Designing a minibinder against a MarR-type protein

A single arginine stands out at this site, meeting four residues of the starting binder at once. It belongs to the target, an HTH marR-type domain-containing protein from Flavobacteriales.

Target sequence: MKKVQIHQNLGYLLTTATNALVTHMQRTILEQQIDVPFEQLRVLMFISNNEGVKQQDICTGLNKVKPGVSRLVDGLVKKKLVEQRSDKTDRRVKNLHITSKGVEVRNHFYPIGLGELKKIETHLGEKETEQLKNHLRKIKEIISNTENNNE

Starting sequence of the 94-residue minibinder: MTKKEMIEELKELAEEVKNSDDPEQDDFHEVMKKVYRLYKRNKKVITKDDLDYFLNAGHNAQDLDDDELKKALKELAEQILDTVNENDGDDDDD

Folding the sequences together gives this model.
Amino acid sequence: MKKVQIHQNLGYLLTTATNALVTHMQRTILEQQIDVPFEQLRVLMFISNNEGVKQQDICTGLNKVKPGVSRLVDGLVKKKLVEQRSDKTDRRVKNLHITSKGVEVRNHFYPIGLGELKKIETHLGEKETEQLKNHLRKIKEIISNTENNNE
Amino acid sequence: MTKKEMIEELKELAEEVKNSDDPEQDDFHEVMKKVYRLYKRNKKVITKDDLDYFLNAGHNAQDLDDDELKKALKELAEQILDTVNENDGDDDDD
């Protein structure tokens, strides 16, 4: 007897669609011969949009754990795409800044990544894409409201 | 570069990661560049399913702690070697 369609539930669909997208972006990076791993590019983009952030802010913003973020930042610093500067109020705190070389990498990757997302959106259709985005935002709101009501 | 040279280059890098005391994700990224190149050249040695598995597993490993990451990267390198050896290893098909 075949299993009844567990592949149709929302959690399974969200997970598998996300995995497909991430794997696709990784293939794109390899095809374009970009020397920076995908997760380092995600952190680079975050730093670029939030100059001076600390590693803790990256953990929160990208929902990642400290050891993983520390390795990603170290890789970016080693490639001179990001630099650390001492915080003016606490010298043990390091603020992260994108370098000029990092800006070049960002400018190379960003349109490629956006272009791949645009291809998906084009196949879905503009109206359907906006509906999907709204539903994804609503899912986050529903979960947040449930947690707040139970506190 | 020939298929055989690509395979040997990939094997060399994957062996370095497998045997490394401190493999990093950048080291693994270099291996994946060779995996992708070989995949584009010959989809029988590295299939699309193989490529996607290695990419996904490497991505998921990034959130592991340092000791688990090292183990995961070494295991993935070994799996890449096994895949290449099995699919190229009709031996004298090379």
């Amino acid at each position: 007897m075949k299993k009844v369609q567990i592949h149709q539930n929302l959690g399974y669909l969200l997970t598998t669609a996300t995995n497909a997208l991430v794997t696709h972006m990784q293939r794109t990076i390899l095809e374009q011969q970009i020397d920076v791993p995908f997760e380092q590019l995600r952190v680079l983009m975050f730093i670029s949009n939030n100059e001076g952030v600390k590693q803790q802010d990256i953990c929160t913003g990208l929902n990642k754990v400290k050891p993983g973020v520390s390795r990603l930042v170290d890789g970016l610093v080693k490639k001179k795409l990001v630099e650390q500067r001492s915080d003016k109020t606490d010298r043990r705190v390091k603020n992260l800044h994108i370098t000029s070389k990092g800006v070049e990498v960002r400018n190379h990757f960003y349109p490629i990544g956006l272009g791949e997302l645009k291809k998906i959106e084009t196949h879905l259709g503009e109206k359907e894409t906006e509906q999907l985005k709204n539903h994804l935002r609503k899912i986050k709101e529903i979960i947040s409201n449930t947690e707040n009501n139970n506190e | 570069m020939t298929k055989k040279e690509m395979i040997e280059e990939l094997k060399e890098l994957a062996e370095e990661v497998k045997n490394s005391d401190d493999p990093e994700q950048d080291d693994f990224h270099e291996v994946m560049k060779k995996v992708y190149r070989l995949y584009k050249r010959n989809k029988k040695v590295i299939t699309k399913d193989d490529l996607d598995y290695f990419l996904n597993a490497g991505h998921n490993a990034q959130d592991l702690d340092d000791d688990e990451l090292k183990k995961a990267l070494k295991e993935l390198a070994e799996q890449i070697l096994d895949t290449v050896n099995e699919n190229d290893g009709d031996d004298d098909d090379d």

That arginine is the target's Arg71. All structures and binding changes here come from computation, not laboratory measurement. Each candidate carries mutations in the binder and is compared with the template, the best design so far.

1. Is predicted binding tighter, looser or the same with His59Tyr? About the same. In the binder's third helix, histidine packs against the target's Val22 and Glu39 and hydrogen-bonds to the latter. Tyrosine gives up that bond but reaches the target's Phe38, perhaps an even trade. The starting design remains the template.

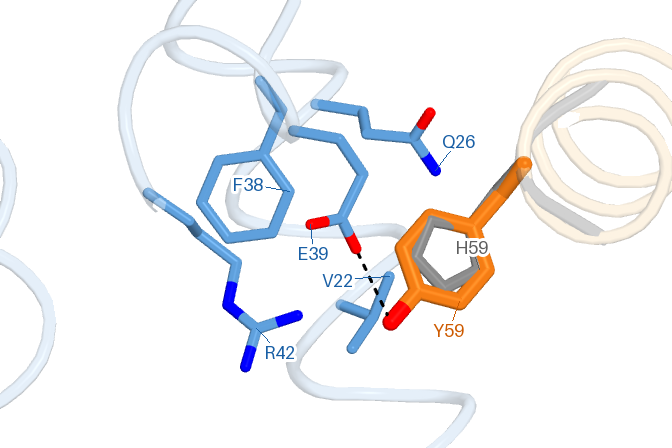
His59Tyr near the target's Val22, Phe38 and Glu39, with the old side chain gray, the new one orange and target residues blue. Dashes in these pictures mark polar contacts in a single prediction; a bond that most other predictions lack is treated as absent in the text.

2. Does the candidate with Asp52Met, Leu55Ala and His59Arg bind more tightly than the template? No, predicted binding is weaker. All three lie in the third helix. Methionine cannot keep the salt bridge to the target's Arg27, and the small alanine loses leucine's packing on the target's Thr23, Gln26, Arg27 and Leu30. Arginine moves its position's hydrogen bond from the target's Glu39 to Gln26. The losses plausibly outweigh new contacts with the target's Gln33, and the template stays.

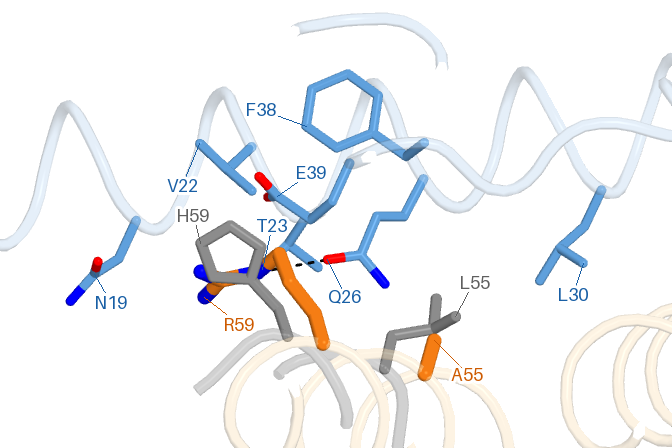
His59Arg and Leu55Ala beside the target's Val22, Thr23, Gln26, Leu30 and Glu39.

3. Does combining Asp26Leu, Asp52Ser and Leu64Tyr gain or lose affinity? It loses a great deal of predicted affinity and is dropped. The two aspartates form salt bridges with the target's Lys79 and Arg27, which neutral replacements cannot do, while the loop leucine bonds through its backbone to the target's Arg71. The candidate has no reliable modelled placement, so its contacts cannot be read or the loss assigned to one mutation.

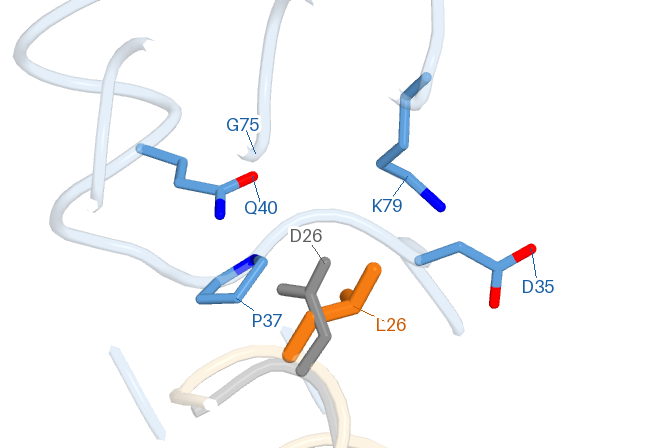
Asp26Leu with the target's Pro37, Gln40 and Lys79.

4. How does His29Phe fare against the template? It is predicted to outperform it by a wide margin. Histidine, in the second helix, lies against the target's loop residues Asp35, Val36 and Pro37 and hydrogen-bonds to the backbone of Ile34. Phenylalanine gives up the bond, keeps the packing and adds the target's Leu30, which the binder's Met32 stops packing against. This largely nonpolar patch seems to prefer a hydrophobic ring to a polar one. The candidate becomes the template.

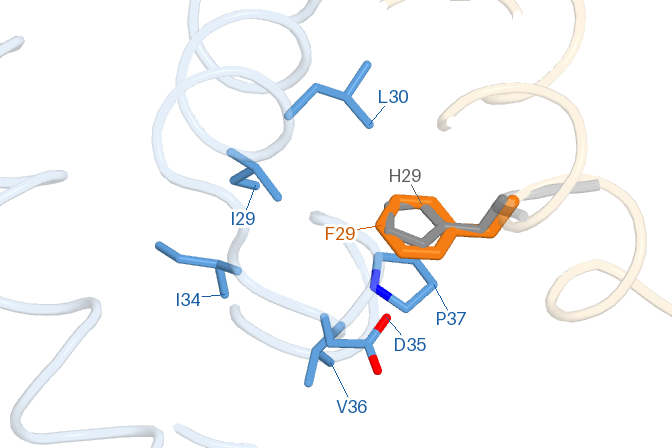
His29Phe among the target's Leu30, Ile34, Asp35, Val36 and Pro37.

5. Would you expect Asn56Leu with Gln62Asn to loosen the binder's hold? No, the predicted hold tightens. In the third helix, Asn56 only grazes the target, whereas leucine rests against its Asn19 and Thr23, although the binder's Leu55 loses contact with that threonine. Position 62 keeps its packing on the target's Glu39 and its backbone bond to Arg71. Leucine's added packing is a plausible cause, but neither mutation is tested alone. Both carry forward.

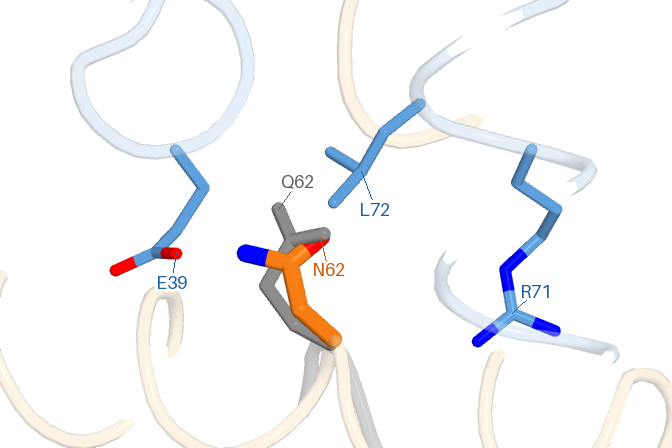
Gln62Asn beside the target's Glu39, Arg71 and Leu72.

6. Does predicted binding go up, go down or stay flat with Thr47Ser, His59Tyr and Leu69Glu? Up. Glutamate, in the fourth helix, preserves leucine's packing on the target's Arg71 and adds a salt bridge to it. Tyrosine exchanges a hydrogen bond to the target's Glu39 for one to Arg42, while loop position 47 makes no lasting contact either way. The binder's Asn62 also gains bonds to the target's Lys64 and Gly68 backbone, and its Phe29 reaches the target's Ile29. The charge pair is an attractive explanation, since His59Tyr alone was neutral in an earlier template, but it remains unproven. All three join the template.

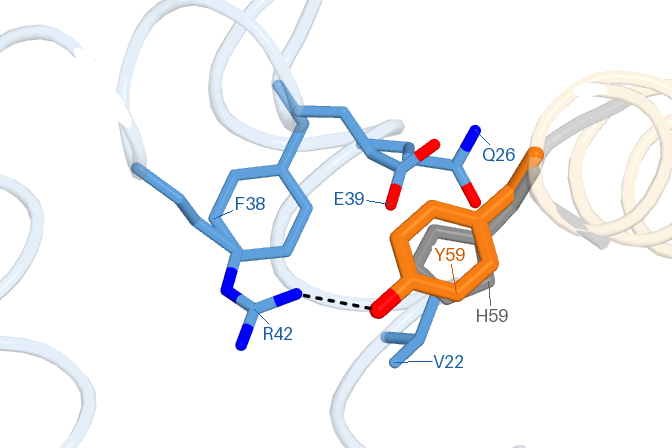
His59Tyr with the target's Val22, Phe38, Glu39 and Arg42.

7. What is the verdict on Gly58Ala: tighter, looser or the same? The same, as predicted here. Alanine generally suits a helix better than glycine, but neither residue holds a contact with the target from this spot in the third helix. The binder's Leu55 picks up packing on the target's Leu30 without evident benefit, and the template is unchanged.

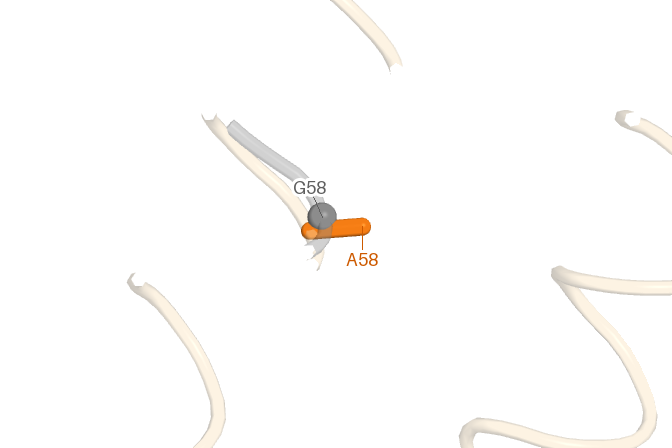
Gly58Ala, with no target residue near enough to be drawn.

8. Do Asp26Glu, Tyr36Asp and Tyr59Asp together make a tighter binder? No, predicted binding is far weaker. Glutamate preserves the links to the target's Gln40 and Lys79. At position 36, in the second helix, aspartate loses tyrosine's packing and hydrogen bond with the target's Glu31. At 59 it loses the target's Val22, Phe38 and Arg42 and puts a negative charge beside Glu39. Swapping two rings for small acids near target glutamates probably costs packing and adds repulsion. The candidate is set aside.

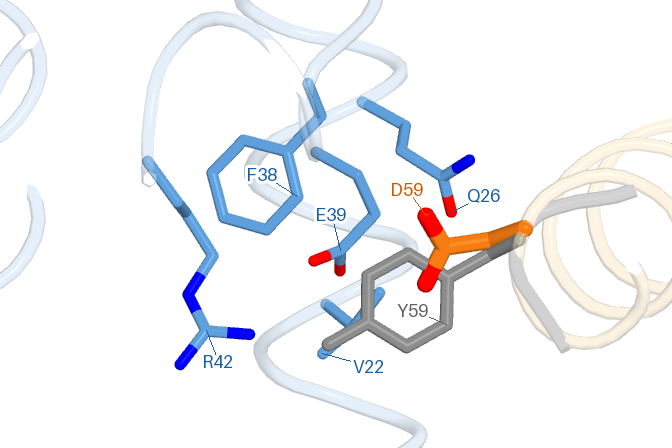
Tyr59Asp near the target's Val22, Phe38, Glu39 and Arg42.

9. Is affinity gained or lost with Lys3Leu, Leu13Ala and Asp67Glu? Neither; predicted affinity is essentially conserved. The first two sit in the first helix and the other in the fourth. None touches the target consistently before or after, which likely explains the indifference. The template stays.

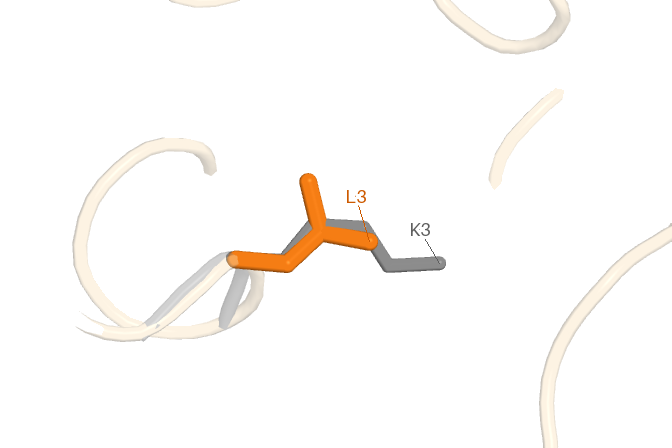
Lys3Leu, too far from the target for any of its residues to appear.

10. How does the pairing of Met32Ile and Leu55Tyr compare with the template? It is predicted to underperform. Isoleucine, in the second helix, packs on the target's Leu30, which methionine only brushes. Tyrosine still lies against the target's Gln26 but loses the backbone hydrogen bond to it, and the binder's Phe29 loses the target's Ile29. The bulkier ring may shift the fit, though either mutation could be responsible. Neither is kept.

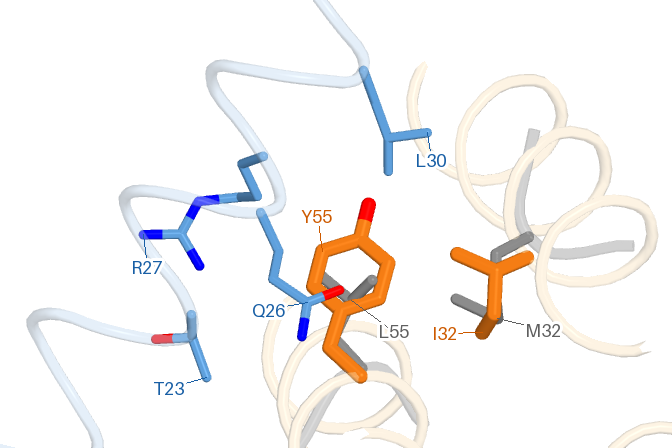
Leu55Tyr and Met32Ile by the target's Thr23, Gln26, Arg27 and Leu30.

11. Should Phe29Ile, Tyr36Arg and Leu55Tyr loosen the hold on the target? Yes, the predicted hold loosens sharply. The template's rings at 29 and 36 both pack on the target's Leu30 and its neighbors, and Leu55 meets the target's Gln26. Removing both rings may dismantle this patch, but the modelled complex is too uncertain to show new contacts. The template stands.

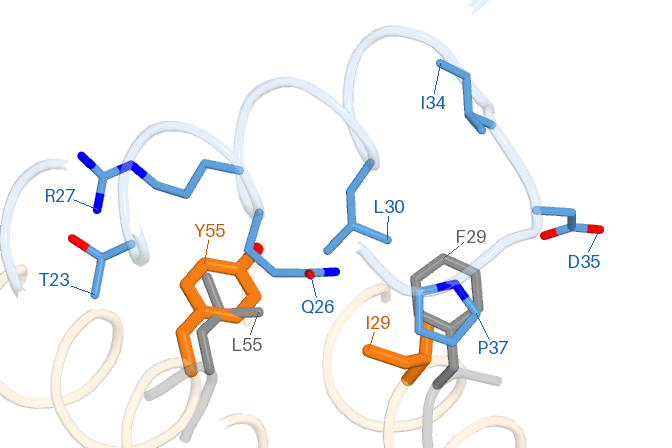
Phe29Ile and Leu55Tyr with the target's Gln26, Leu30, Asp35 and Pro37.

12. Up, down or flat: where does Asp26Ser send predicted binding? Down. Serine, in the second helix, retains aspartate's hydrogen bond to the target's Gln40 but has no charge to pair with Lys79. Because this mutation comes alone, it suggests that the salt bridge contributes something the hydrogen bond cannot replace. Aspartate stays.

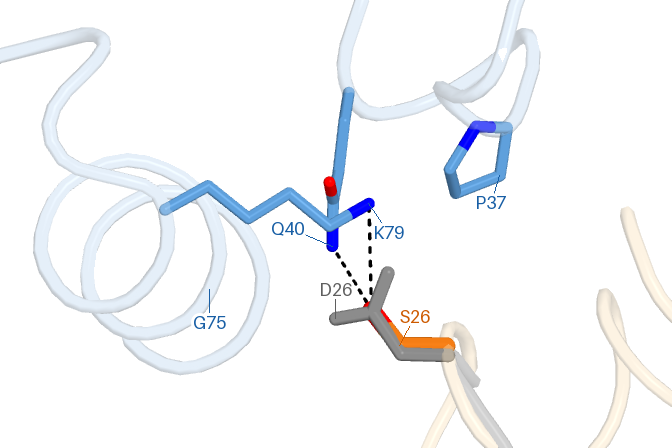
Asp26Ser beside the target's Gln40 and Lys79.

13. Is the binder tighter, looser or the same with Phe29Arg? Much looser, by prediction. Arginine hydrogen-bonds to the target's Ile34 backbone and still touches Val36 and Pro37, but forfeits phenylalanine's packing on the target's Ile29, Leu30 and Asp35. As with the original histidine, that bond seems a poor substitute for hydrophobic coverage. Phenylalanine is retained.

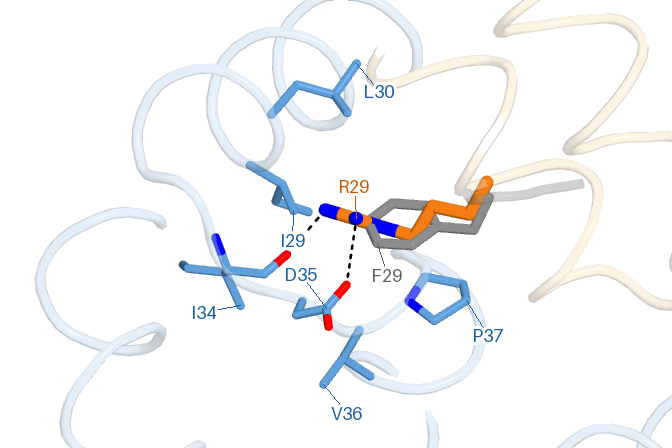
Phe29Arg among the target's Ile29, Leu30, Ile34, Val36 and Pro37.

14. Does the candidate carrying Phe29His, Lys40Asn and Asp52Phe bind more tightly? No, it is predicted to bind far more weakly. Histidine regains the bond to the target's Ile34 backbone but loses its Ile29 and Leu30. Asparagine, in the second helix, gives up a salt bridge to the target's Glu31. Phenylalanine at 52 packs on the target's Asn19 and Thr23 but sacrifices the bridge to Arg27. Reversing the earlier gain at 29 probably contributes, and the lost charge pairs may too. None is adopted.

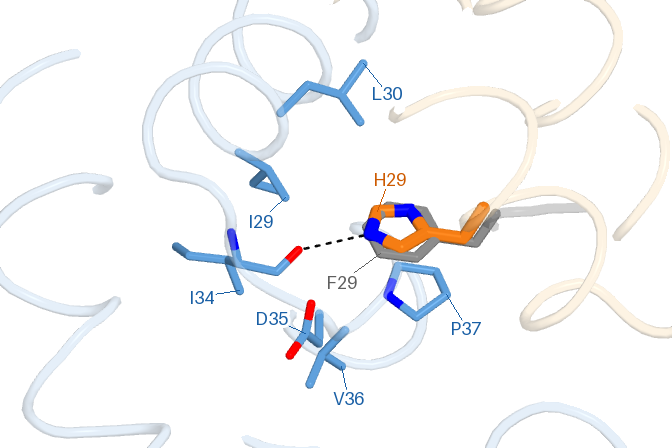
Phe29His with the target's Ile29, Leu30, Ile34, Asp35 and Pro37.

15. Do Tyr53His and Asp66Leu gain or lose affinity? Neither; predicted affinity holds about level. Position 53, in the third helix, has no stable target contact with either side chain. In the fourth helix, leucine gives up aspartate's salt bridge and only skims the target's Arg71. That bridge appears dispensable, perhaps because the binder's Glu69 also pairs with the arginine. The template stays.

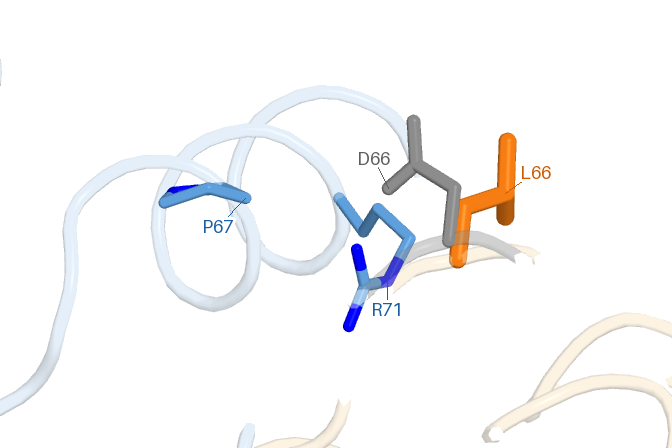
Asp66Leu near the target's Pro67 and Arg71.

The best design is candidate 6, which carries His29Phe, Thr47Ser, Asn56Leu, His59Tyr, Gln62Asn and Leu69Glu. Its predicted binding is far better than that of the starting design, and its interface is modelled with confidence.

Final sequence: MTKKEMIEELKELAEEVKNSDDPEQDDFFEVMKKVYRLYKRNKKVISKDDLDYFLLAGYNANDLDDDEEKKALKELAEQILDTVNENDGDDDDD

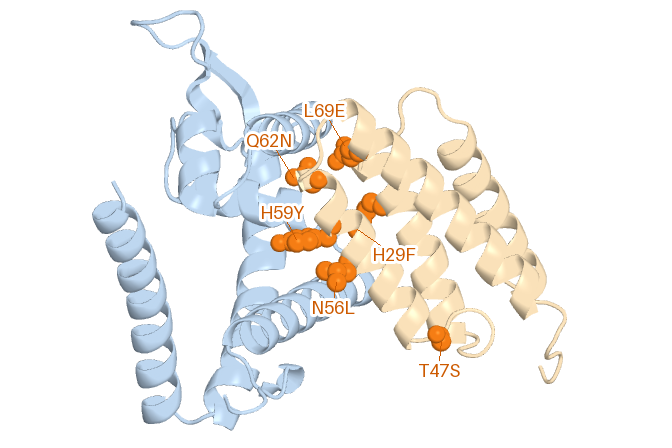
The whole final complex, with the target pale blue, the binder pale orange and side chains that differ from the start as orange spheres.

What does this target want from a binder? The predictions most clearly favor phenylalanine at binder position 29, covering the target's Ile29, Leu30 and Asp35 to Pro37, and an acid at 26, facing its Gln40 and Lys79.

Evidence from combined mutations is less certain. It favors leucines at binder positions 55 and 56, against the target's Gln26 and Thr23, and tyrosine at 36, by its Leu30 and Glu31. It also supports a ring at 59 near the target's Val22 and Phe38, aspartate at 52 for its Arg27, and glutamate at 69 for its Arg71, with asparagine at 62 supplying nearby hydrogen bonds.

The predictions argue against polar or charged residues at binder position 29, removing the charge at 26, and replacing the rings at 36 and 59 with acids beside the target's glutamates. Candidates with alanine or tyrosine at 55 also fare worse, while mutations confined to positions away from the target offer no predicted gain.